Reading a minibinder's interface with Protein turtle homolog B

The surface this binder covers is a sheet of strands and its bordering loops on a fibronectin type-III domain of human Protein turtle homolog B. Aromatic and aliphatic side chains lie across it, among acidic and basic ones. The 91-residue minibinder meets it with helices 1, 3 and 4 and the loop before helix 4. Every structure and effect described here is computed, not measured.

Target sequence: APGSVRVQVSMTTANVSWEPGYDGGYEQTFSVWMKRAQFGPHDWLSLPVPPGPSWLLVDTLEPETAYQFSVLAQNKLGTSAFSEVVTVNTLAF

Starting binder: SKSPEQLELEESLEYQKKYGDKISDEKFDELLKELYEKYGVSEEDQKKIKKKAKKKYNQYGGIMTERQAKDIIRVTIKNHLRKKKLELLNQ

Modelled complex:
Amino acid sequence: APGSVRVQVSMTTANVSWEPGYDGGYEQTFSVWMKRAQFGPHDWLSLPVPPGPSWLLVDTLEPETAYQFSVLAQNKLGTSAFSEVVTVNTLAF
Amino acid sequence: SKSPEQLELEESLEYQKKYGDKISDEKFDELLKELYEKYGVSEEDQKKIKKKAKKKYNQYGGIMTERQAKDIIRVTIKNHLRKKKLELLNQ
């Protein structure tokens, strides 16, 4: 699983970053999974991450709102476990 | 051991595999119109909001539930209107 997931927030954005870890000799891809804390278990969105960076800037978030984030890695051998979930609140307007 | 939130994510992954789908252009426009009426969005703002919301929808890979798509549109509208209010207050 990707480690050290960190989220820096503004009023309407979240910059999600992680440590990709050892790739096992194979190229990894990542996705960021996001949900409002108040939404139900089927409301997680998977956000594709471009190749290269170990971060994703998420915009179009609501201010003063709790969001949950997790990161998933995949390579040709399979899919990692989800990272620990990080819950953050976007800033007030 | 997995946290309750990690178990929830695994459930959501399986749900998305079964029920996730692309939102047709027609359905996306229906959601937009519903929310424009709800929030009293001017026609000038509608064009800007549709462009932003569609871009964001496509950035998210375009596979989601209607509830998720509606939320993207709603947040786009609310953020647009809040920004306009701030601009007026700062004049």

Each trial mutates the working design, meaning the best so far, and is compared with it. Residues belong to the binder unless marked as the target's.

Trial 1 makes I72M and L86P in helix 4, and the binder is predicted to hold the target about as avidly as before. Either side chain at 72 only grazes target T60, and proline gives up a faint contact with target F93. Proline disrupts helices, but this one lies near the chain's end. The starting binder remains the working design.

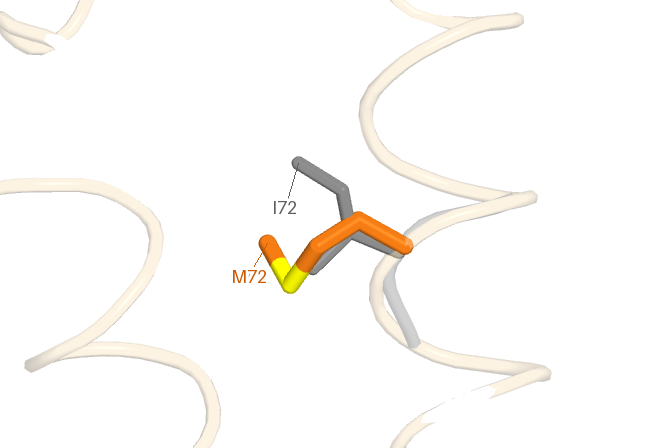
I72M, with the old side chain gray and the new one orange; target residues, blue in close-ups, are too distant to be drawn here. Throughout, dashed lines are the polar contacts of just the one model drawn; the text follows the consensus of the predictions, so the two can differ.

With S3R in place in trial 2, modelled binding is much the same. This loop position only brushes target E84, and arginine forms no salt bridge despite its complementary charge. The mutation is not kept.

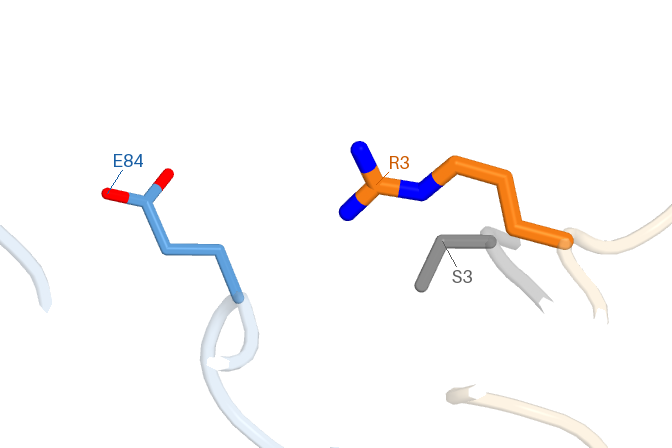
S3R beside target E84.

Trial 3, E11P with R82K, gives a predicted binder of about equal strength. The pose shifts: position 11 in helix 1 leaves target H42 to rest against target W33, W44 and F82, while Q6 loses its hydrogen bonds to the target backbone. In helix 4, lysine retains target F93 but not P63. Gains and losses may cancel, and neither mutation is kept.

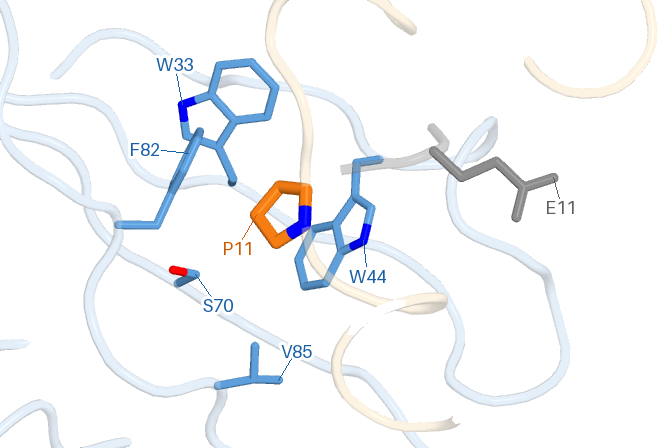
E11P with target W33, W44 and F82, the old binder laid onto the new pose.

Trial 4 evaluates Y60V, which greatly helps predicted binding. The loop tyrosine lies against target M34, L45 and L47, whereas valine only skims target S46 and L47. Elsewhere, Q16 gains contact with target W33 and a hydrogen bond to the backbone of target W44, and K56 bonds to the backbone of target D59, although a few helix 1 contacts lapse. The bulky ring may have kept the rest of the binder from settling, so a residue can touch plenty and still fit poorly. Y60V enters the working design.

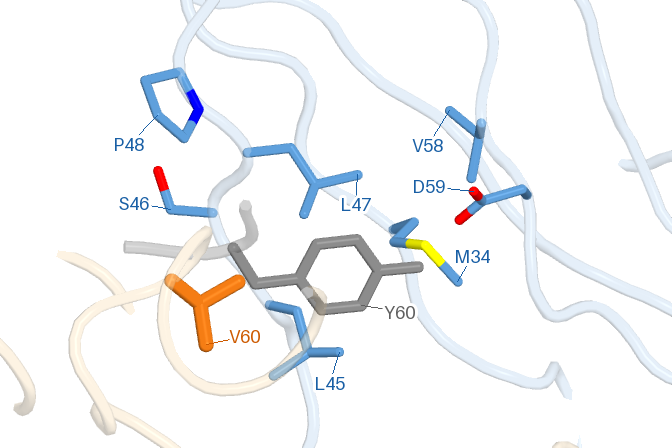
Y60V with target M34, L45, S46 and L47.

In trial 5, the computed affinity with Y15E roughly equals that of the working design. This helix 1 position trades ring packing against target H42 for a hydrogen bond to it, while E8 loses its salt bridge with target K35. Histidine can partner either kind of side chain, and the mutation is set aside.

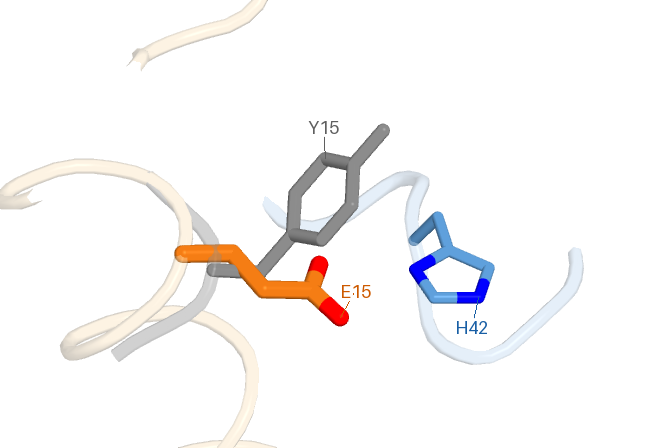
Y15E beside target H42.

Trial 6 pairs Y15R with Q68M, and the variant is expected to bind as avidly as the working design. Arginine still rests against target H42. In helix 4, methionine surrenders glutamine's hydrogen bond to the backbone of target D43 and adds contact with target F39. That bond seems replaceable. The working design stands.

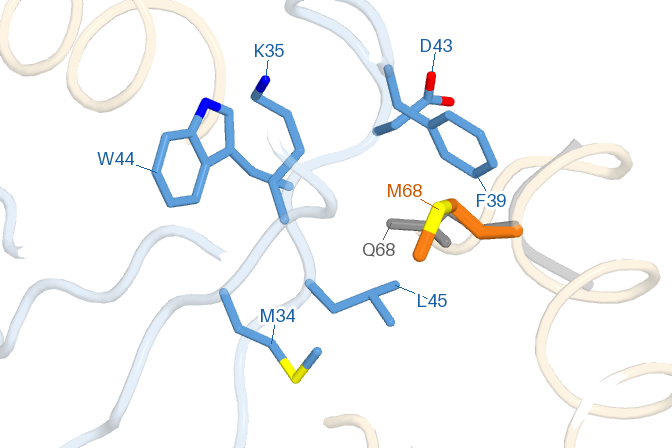
Q68M with target F39, D43 and L45.

With Q6N and N79M in trial 7, predicted binding is about unchanged. In helix 1, glutamine bonds to the backbone of target F82 and S83, while the shorter asparagine reaches only the latter. In helix 4, methionine exchanges a bond to the backbone of target L61 for packing against target T60. A salt bridge gained between K78 and target E62 may compensate. Neither mutation is retained.

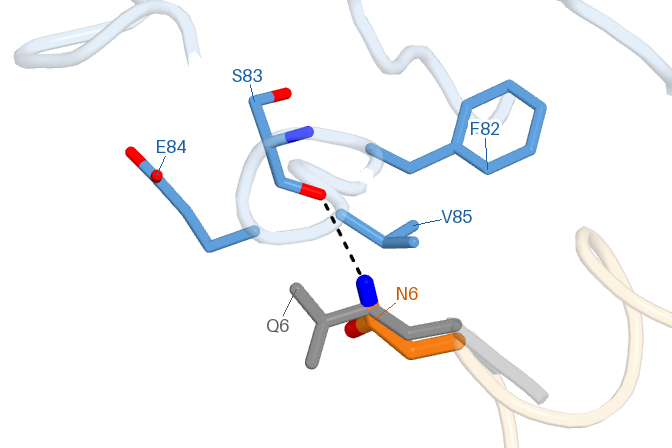
Q6N with target F82, S83, E84 and V85.

The trial 8 variant, Q6H with R82V, is modelled as an equally effective binder. Histidine leans on target F82 in place of glutamine's backbone bonds. Valine keeps target F93 but loses target P63 and the salt bridge to target E62, which K78 takes up. Neighbouring basic residues can apparently cover for each other. The working design is unchanged.

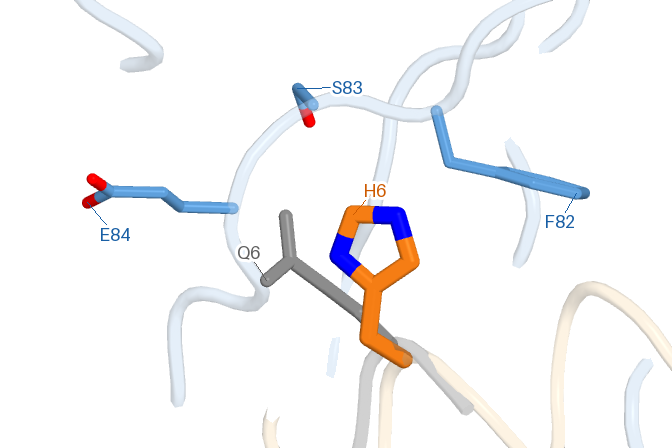
Q6H with target F82, S83 and E84.

Trial 9 tests Y15E with G61T, which together help predicted binding. Glutamate again swaps packing for a hydrogen bond to target H42. In the loop, glycine has no stable contact, but threonine pairs backbone to backbone with target S46, makes a further hydrogen bond to it and sits against target P48. Since Y15E alone made no difference on the same design, G61T is the likely source of the gain, perhaps by steadying a flexible loop along the target strand. Both mutations are carried forward.

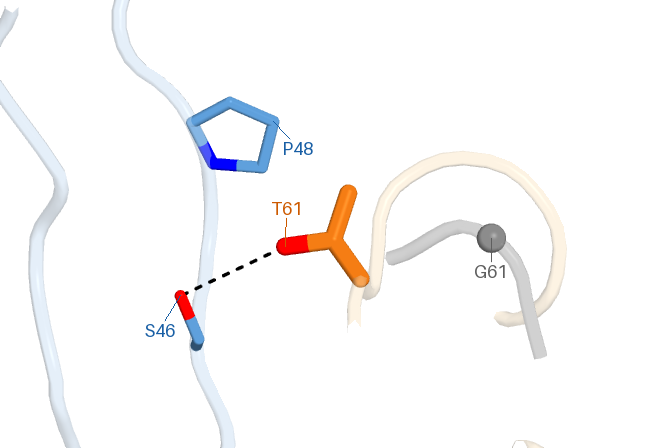
G61T with target S46 and P48, the old binder laid onto the new pose.

In trial 10, the affinity predicted for E5D with T76Y falls far below that of the working design. Aspartate keeps helix 1 against target V85. In helix 4, tyrosine turns a glancing contact with target T60 into packing and a hydrogen bond, but K56 loses that same partner and V60 loses target L47. The large ring may wedge its neighbours away, although the pair does not isolate it. Both are discarded.

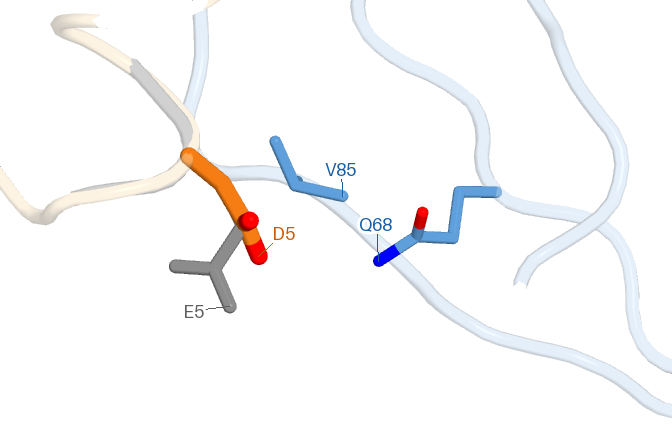
E5D with target Q68 and V85.

Trial 11 introduces Q68E and V75T, and binding is expected to be about as avid as before. Glutamate moves its backbone hydrogen bond from target D43 to target W44, while sitting near the former's like charge. In helix 4, threonine preserves valine's packing against target T60, L61 and E62 and adds a bond to target R36. Its similar branched shape probably explains the tolerance. Neither is adopted.

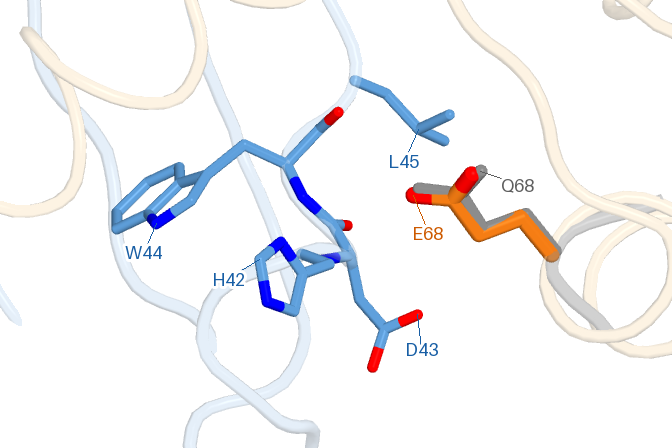
Q68E with target H42, D43, W44 and L45.

With K56L and L86F in trial 12, the binder is predicted to bind worse. In helix 3, leucine still touches target T60 but cannot reproduce lysine's salt bridge and backbone hydrogen bond with target D59. Phenylalanine simply keeps the contact with target F93, so losing the charged partner at 56 is the likelier cause. The working design stands.

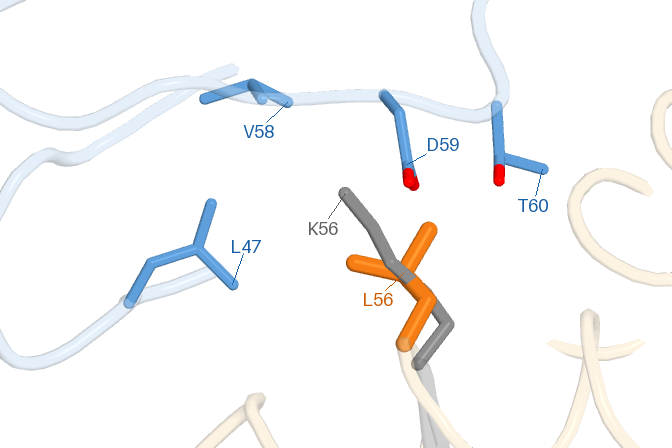
K56L with target L47, V58, D59 and T60.

Trial 13, D71Y with R82F, yields a weaker predicted binder. Tyrosine in helix 4 spreads over target R36, F39 and E62 and bonds to target E62 and Y67, but forfeits aspartate's salt bridge with target R36. Phenylalanine loses target P63, as lysine and valine did in neutral trials, which points toward the lost salt bridge without proving it. Both are dropped.

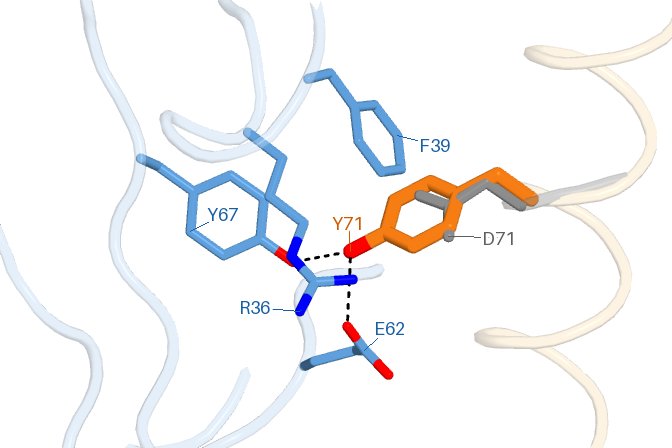
D71Y with target R36, F39, E62 and Y67.

Trial 14 evaluates E8Y with Q68Y, which together hurt computed binding badly. In helix 1, position 8 loses its hydrogen bond to target W44 and picks up target H42. Position 68 keeps its contacts and adds target F39. Meanwhile E15 loses target H42 and T61 loses target P48. Two new rings may crowd the same target loop, but their effects cannot be separated. Neither is kept.

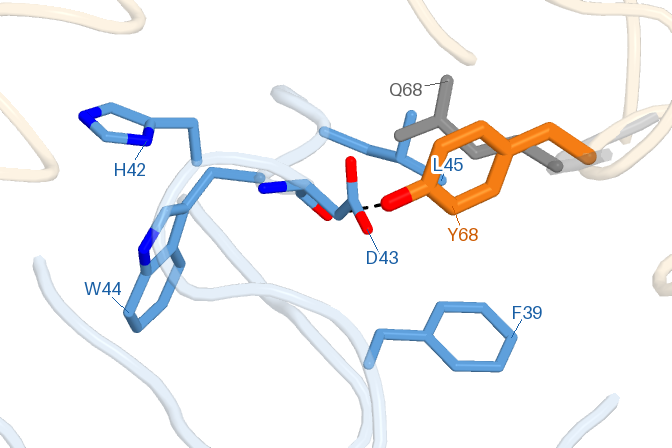
Q68Y with target F39, H42, D43, W44 and L45.

In trial 15, the modelled affinity with T61E and R74N about matches that of the working design. Glutamate loses threonine's extra hydrogen bond but keeps the backbone pairing with target S46 and the packing against target P48, suggesting that these matter more. Asparagine withdraws position 74 in helix 4 from both attraction to target E62 and repulsion from target R36, possibly an even trade. Both are set aside.

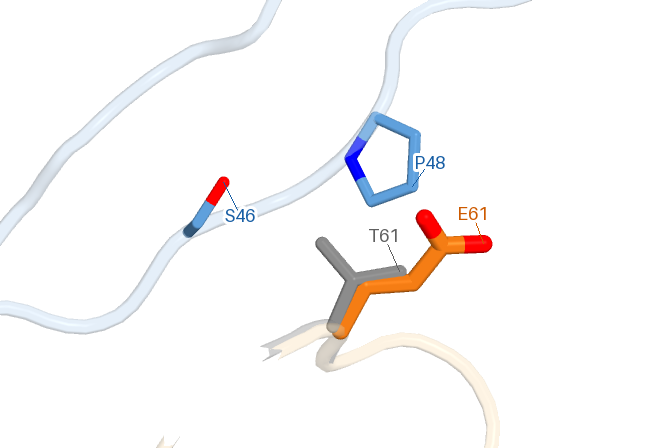
T61E with target S46 and P48.

Trial 16 combines V75E and R82E, and the variant is predicted to bind far less avidly. No reliable pose emerges, so new contacts cannot explain the result. In the working design, V75 lies against target T60, L61 and E62, and R82 against target P63 and F93. Added negative charge near target E62 could repel, and burying it at 75 would probably be costly. The pair is rejected.

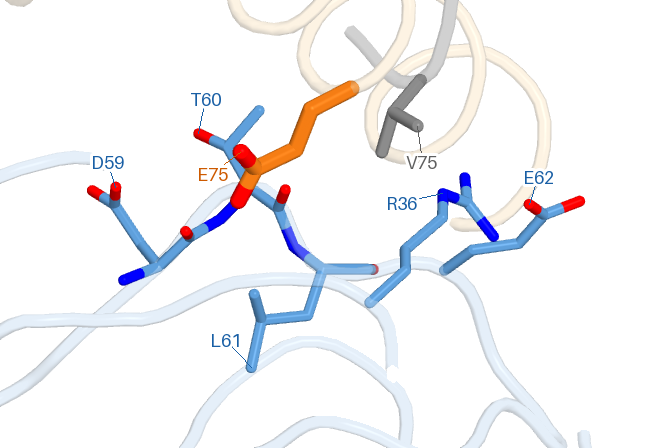
V75E with target R36, T60, L61 and E62, the variant laid onto the earlier design's pose.

With S12A and Q68A in trial 17, the binder is expected to bind better. Position 12 in helix 1 only grazes the area around target W33, before and after. Alanine at 68 gives up the bond to the backbone of target D43 and most contact with target D43 and L45, while E8 gains packing against target W44 and T65 against target H42. Small, helix-favoring side chains may let their neighbours seat better, but neither mutation can be credited alone. Both are kept.

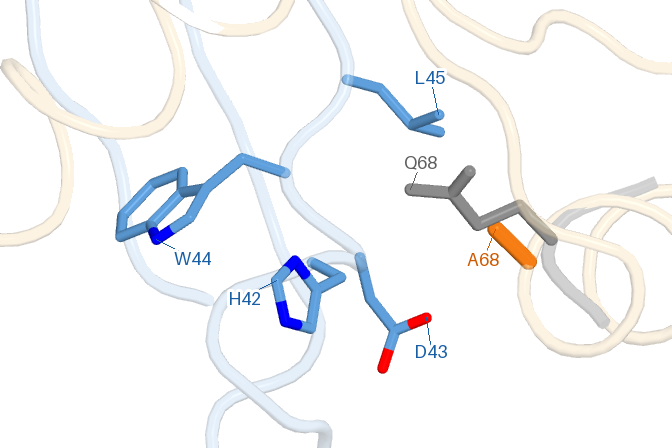
Q68A with target H42, D43, W44 and L45.

The best design overall carries S12A, Y15E, Y60V, G61T and Q68A. It is predicted to bind far better than the start, with a confidently modelled interface.

Final binder: SKSPEQLELEEALEEQKKYGDKISDEKFDELLKELYEKYGVSEEDQKKIKKKAKKKYNQVTGIMTERAAKDIIRVTIKNHLRKKKLELLNQ

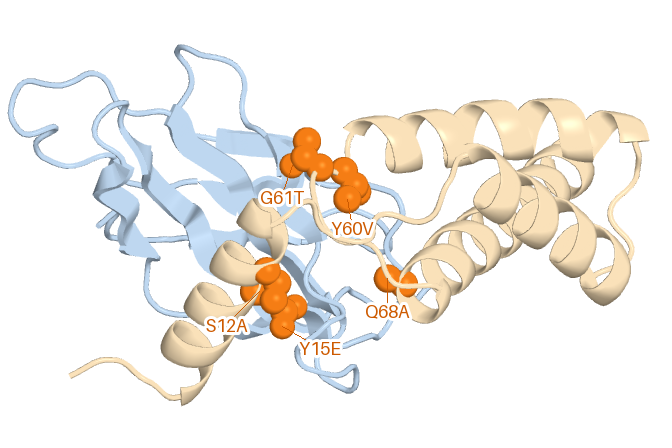
The final complex, with the target pale blue, the binder pale orange and side chains that differ from the start as orange spheres.

The predictions favor a binder that covers target W33, W44 and F82 with hydrophobic side chains, here L9 and L13, though neither was varied. In the loop, they favor compact valine over tyrosine at 60, and a residue such as threonine at 61 that pairs with the backbone of target S46 and touches target P48. Alanines are favored jointly at 12 and 68, while positions 6 and 15 accept several chemistries.

Paired mutations further suggest keeping a positive charge at 56 for target D59, a negative charge at 71 for target R36, and a small, uncharged, branched side chain at 75. The predictions count against added acids at 75 and 82 together, and disfavor the variants with tyrosine at 60, 71 or 76, or at both 8 and 68. On this surface, they reward compact fit, backbone pairing and matched charges over added bulk.